# Side-chain changes in a minibinder against a URI domain protein

The target was a bacterial putative endonuclease containing a URI domain.

Target sequence: MWYVYILRSVDFPDQEYTGSTADLKQRFAAHNAGKSTHTAKFAPWDLLWYCAFPDKHKALEFETYLKSHSGRAFASKRLVQPKLDPGSPASRQIDSE

Starting binder: QSEKEVEKAMDRIFEIAKKYQETGLSDKEKKEKIKYLKEVGKKYKGNKPLRAIVDAVIDALKNNVIFMQFFRAQ

All structures and binding outcomes were predicted, with no measurements behind them.

## Phe14Met/Ala52Phe/Asp55Gln

Binder Phe14 (helix 1) contacted target Trp49, Phe62, Phe74 and Leu79. Binder Ala52 and Asp55 (helix 3) met target Lys58, the alanine also touching Phe53. The variant scored below the parent sequence. The pose shifted: Phe52 lay against target Lys58, Glu61, Phe62 and Tyr65, while Met14 and Gln55 largely disengaged. The added ring may have displaced the binder.

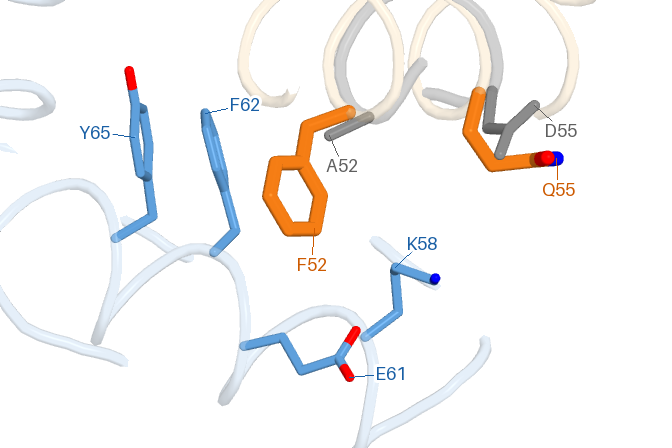
Ala52Phe/Asp55Gln near target Lys58 and Tyr65, with the parent superposed on the new pose (old side chains gray, new orange, target blue). Only one of the repeated predictions is pictured each time, with dashes for its possible hydrogen bonds; the description keeps to bonds found in a majority of the models.

## Phe14Glu/Ala56Gly/Phe70Leu

Binder Phe14 occupied the target's aromatic patch, Ala56 (helix 3) touched target Phe53, and Phe70 (strand) met target Trp49 and Leu79. This variant ranked far lower. It could not be placed reliably, possibly because a charge among hydrophobic residues is costly and glycine destabilizes helices.

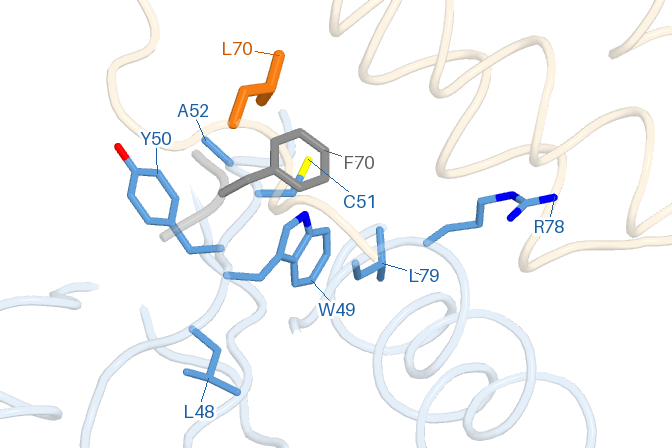
Phe70Leu, superposed on the parent pose, near target Trp49 and Leu79.

## Ile53Val/Ala56Phe

In helix 3, binder Ile53 and Ala56 shared target Phe53, the isoleucine also reaching Phe62. The pair came out behind in the prediction. Phe56 added target Cys51, but Val53 kept only Phe62 and binder Phe14 lost target Trp49, suggesting disturbed packing.

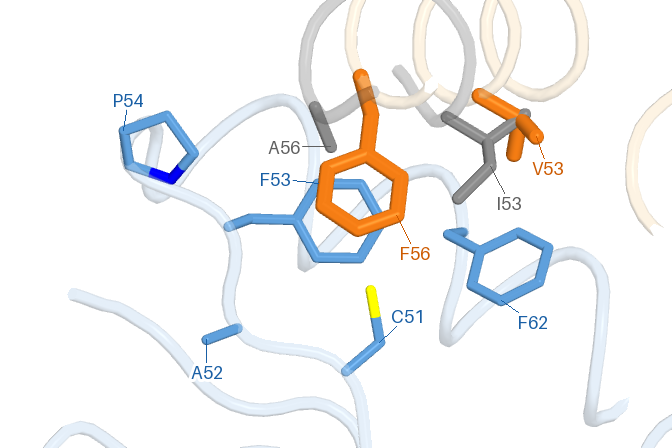
Ile53Val/Ala56Phe beside target Cys51, Phe53 and Phe62.

## Pro49Met/Ala56Met/Phe71Tyr

Binder Pro49 (helix 3) touched target Phe62 and Tyr65, Ala56 met target Phe53, and Phe71 (strand) covered target Leu47, Leu48 and Tyr50. The variant scored far below the parent sequence. Both methionines preserved their predecessors' contacts, but Tyr71 kept only a backbone hydrogen bond to target Leu48. Lost ring packing or crowding at position 56 may have contributed.

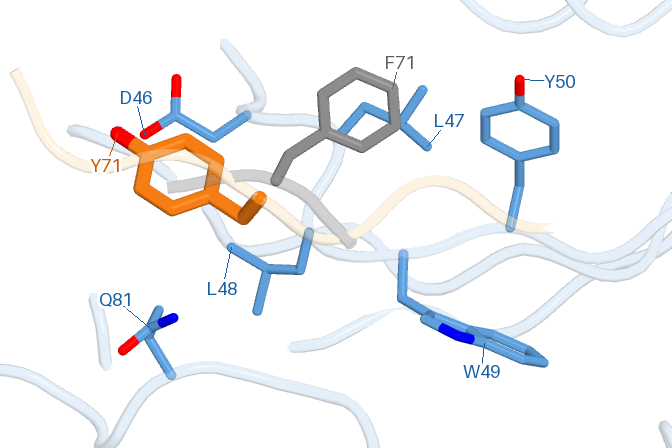
Phe71Tyr beside target Leu47, Leu48 and Tyr50.

## Asp11Ala/Phe14Met/Arg51Val

Binder Asp11 (helix 1) formed a salt bridge with target Arg78, Phe14 filled the aromatic patch, and Arg51 (helix 3) lacked a stable target partner. The variant ranked higher and became the parent sequence. Ala11 still touched Arg78, Met14 contacted target Phe62, Phe74 and Leu79, and Val51 stayed off the interface. Flexible methionine apparently fitted the patch here, unlike in the first variant's shifted pose.

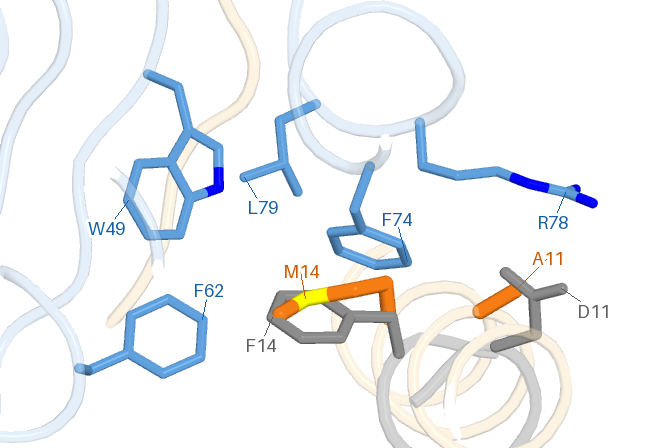
Asp11Ala/Phe14Met beside target Phe62, Phe74, Arg78 and Leu79.

## Asp59His/Phe67Leu/Ala73Pro

Binder Asp59 (helix 3) touched target Pro54; in the loops, Phe67 met target Cys51 and Ala73 grazed target Gln81. These changes came out ahead and were carried forward. His59 added target Met1, Leu67 preserved the packing and a backbone hydrogen bond to target Ala52, and Pro73 rested on target Leu48 and Gln81. Broader peripheral contact plausibly helped.

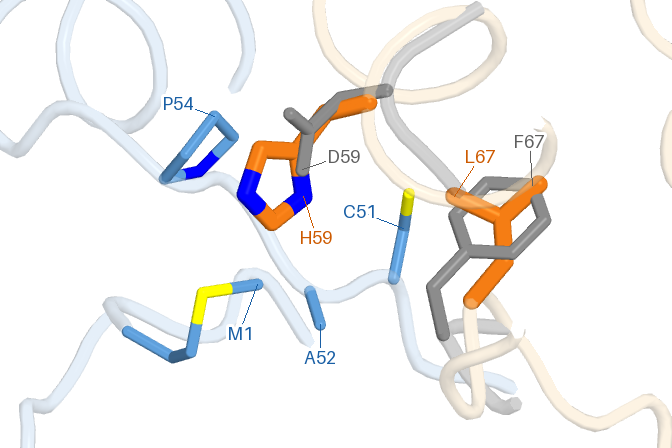
Asp59His/Phe67Leu near target Met1, Cys51 and Pro54.

## Met10Phe/Glu39Lys/Phe71Pro

Binder Met10 (helix 1) contacted target Phe62, Tyr65 and Phe74, Glu39 (helix 2) had no lasting contact, and Phe71 paired with the target strand. The combination was expected to hurt greatly. Phe10 lost target Phe62, while Pro71 touched only target Leu48 and, lacking an amide hydrogen, probably weakened strand pairing.

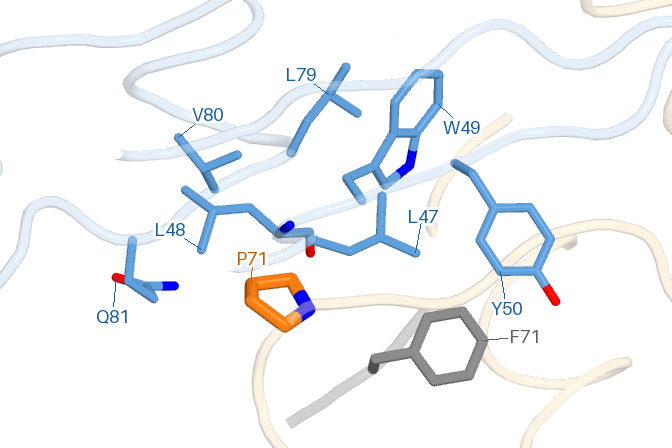
Phe71Pro beside target Leu47, Leu48 and Tyr50.

## Glu3Lys/Ala52Tyr

Binder Glu3 (helix 1) brushed target Ser70, and Ala52 faced target Lys58. The variant fell far behind in the prediction. Lys3 made no stable contact. Tyr52 touched target Lys58 and Glu61, which lost their binder partners Asp55 and Lys48, suggesting that the ring crowded its neighbours.

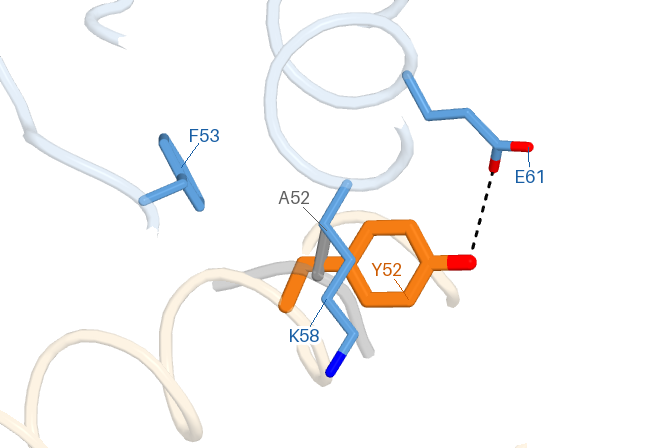
Ala52Tyr near target Phe53, Lys58 and Glu61.

## Ala52Gly/Gln69Ile/Arg72Leu

Binder Ala52 met target Lys58, Gln69 (strand) paired with target Tyr50, and Arg72 (loop) grazed target Gln81. The result ranked much lower. Ile69 kept the pairing and Leu72 settled against Gln81, but Gly52 made little contact and binder Asp55 lost Lys58. Glycine may have loosened helix 3.

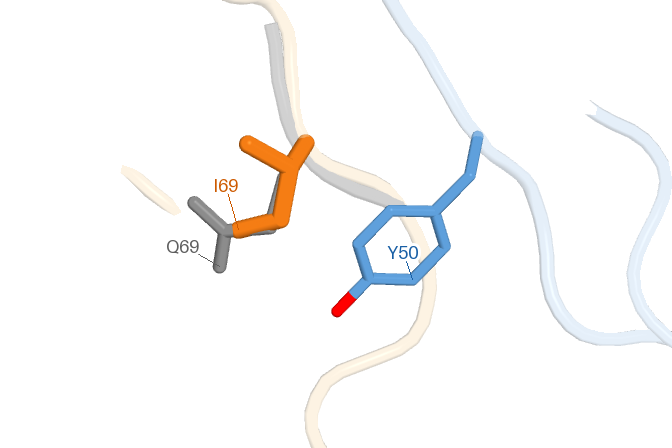
Gln69Ile against target Tyr50.

## Glu7Tyr/Met10Ile/Gln69Phe

Binder Glu7 (helix 1) lightly touched target Phe74, Lys77 and Arg78, Met10 lay in the aromatic patch, and Gln69 met target Tyr50. The variant scored below the parent sequence. Tyr7 engaged target Phe74 and Arg78, and Phe69 kept the pairing. However, Ile10 lost target Phe62, Ala11 lost target Arg78 and Phe71 lost target Tyr50, perhaps outweighing that gain.

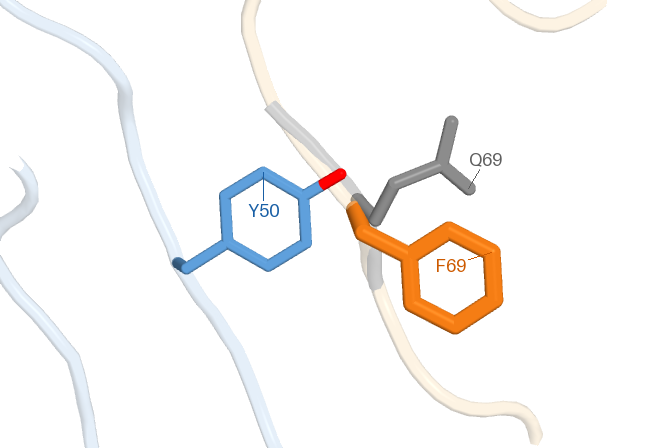
Gln69Phe against target Tyr50.

## Met10Leu/Pro49Val/Met68Ile

Binder Met10 and Pro49 shared target Tyr65, while Met68 (strand) touched target Trp49 and Cys51. These changes were expected to hurt. Ile68 kept both partners, and target Phe62 gained Val49 but lost binder position 10. Branched leucine may have lacked methionine's reach.

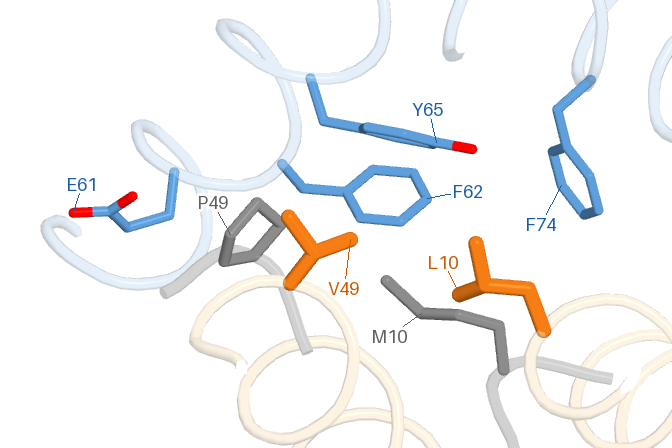
Met10Leu/Pro49Val near target Phe62, Tyr65 and Phe74.

## Phe70Ser/Phe71Pro

Binder Phe70 contacted target Trp49 and Leu79, and Phe71 hydrogen-bonded to target Leu48. The pair ranked lower. Ser70 only skimmed Leu48, although binder Lys18 gained a hydrogen bond to the backbone of target Arg78. Pro71 lost its backbone bond and target Tyr50, again suggesting impaired strand pairing.

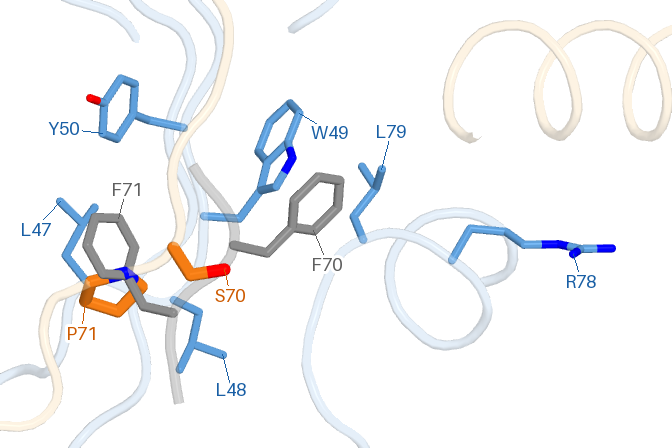
Phe70Ser/Phe71Pro near target Leu48, Trp49 and Leu79.

## Glu3Thr/Phe71Ile

Binder Glu3 scarcely reached target Ser70, whereas Phe71 covered target Leu47, Leu48 and Tyr50. The variant scored about level with the parent sequence, which was retained. Thr3 had no stable partner. Ile71 kept all three contacts and the backbone bond, so an aromatic ring seemed unnecessary.

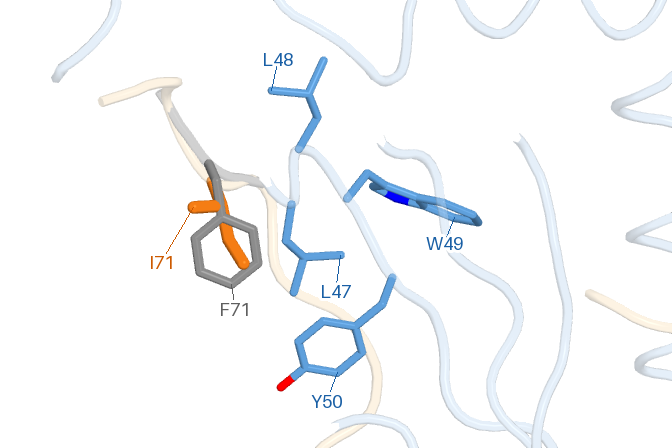
Phe71Ile beside target Leu47, Leu48 and Tyr50.

## Met10Tyr/Lys48Arg/Phe70Leu

Binder Met10 sat in the aromatic patch, Lys48 (helix 3) touched target Glu61, and Phe70 met target Trp49 and Leu79. This set came out far behind. Arg48 kept Glu61, but Leu70 made only glancing contacts, Tyr10 missed target Phe62 and Ala11 lost target Arg78. A rigid ring at position 10 probably fitted poorly.

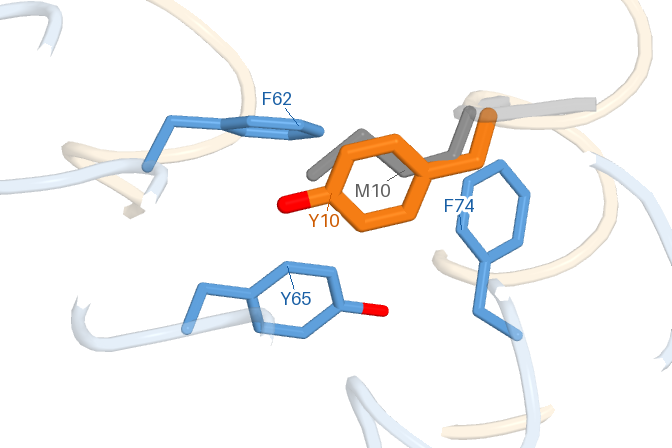
Met10Tyr near target Phe62, Tyr65 and Phe74.

## Pro49Val/Arg72Tyr/Pro73Trp

Binder Pro49 touched target Tyr65, Arg72 grazed target Gln81, and Pro73 met target Leu48 and Gln81. The variant ranked lower. Trp73 kept both partners and Tyr72 brushed target Arg92. Val49 added target Phe62 while binder Met10 lost Tyr65, possibly reflecting competition for the patch.

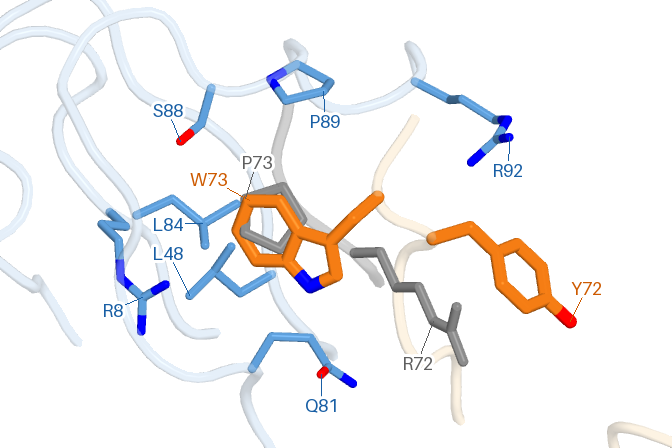
Arg72Tyr/Pro73Trp near target Leu48, Gln81 and Arg92, with the parent superposed on the new pose.

## Glu7Tyr/Phe70Ser

Binder Glu7 skimmed target Phe74, Lys77 and Arg78, and Phe70 rested on target Trp49 and Leu79. The variant scored above the parent sequence and replaced it. Tyr7 lay against target Phe74 and Arg78, hydrogen-bonding to the latter. Binder Ser70 and Lys18 formed hydrogen bonds to the target backbone at Leu79 and Arg78, respectively. Both changes had appeared in lower-ranked variants, where accompanying changes may have masked a benefit.

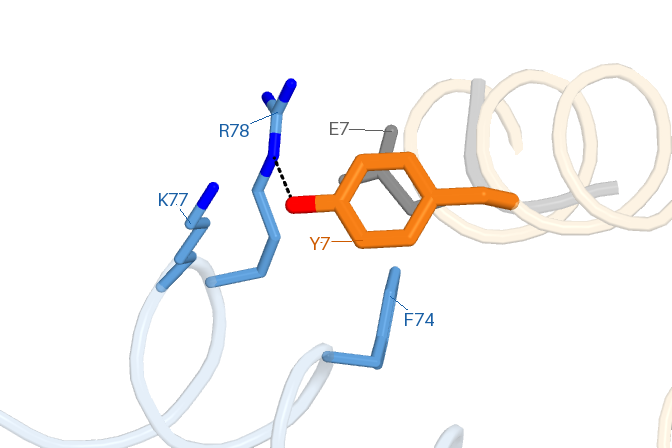
Glu7Tyr beside target Phe74, Lys77 and Arg78.

## Glu7Tyr/Asp11Ala/Phe14Met/Arg51Val/Asp59His/Phe67Leu/Phe70Ser/Ala73Pro

The best design combined these changes, none tested alone, and ranked far above the start, with a confidently predicted interface.

Final binder: QSEKEVYKAMARIMEIAKKYQETGLSDKEKKEKIKYLKEVGKKYKGNKPLVAIVDAVIHALKNNVILMQSFRPQ

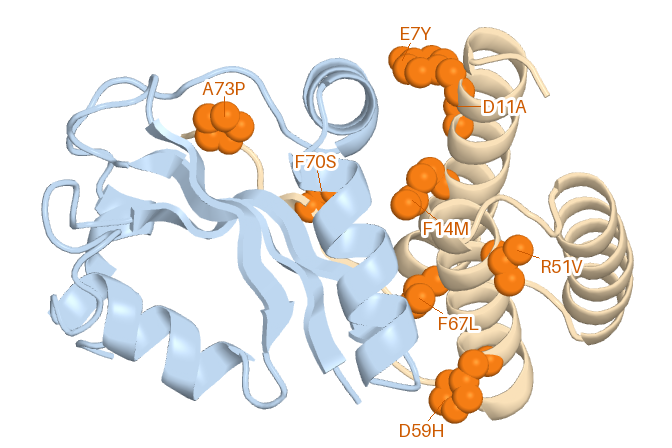
The final complex, with target pale blue, binder pale orange and changed side chains as orange spheres.

The predictions favored flexible hydrophobic side chains, binder Met10 and Met14, against target Phe62 and Phe74, with Tyr7, Ala11 and Lys18 around target Arg78. They also favored backbone pairing from binder positions 67, 69 and 71 to target Ala52, Tyr50 and Leu48. Phenylalanine or isoleucine suited binder position 71, serine could serve at 70, and His59 and Pro73 extended the edges.

Every variant that replaced binder Met10 lost that position's contact with target Phe62 and ranked lower. Variants that altered binder Ala52 or Ala56, which faced target Phe53, or placed proline or tyrosine at 71 also fell behind. Although these changes always came in groups, the predictions favored avoiding them and keeping both alanines free of added bulk or glycine.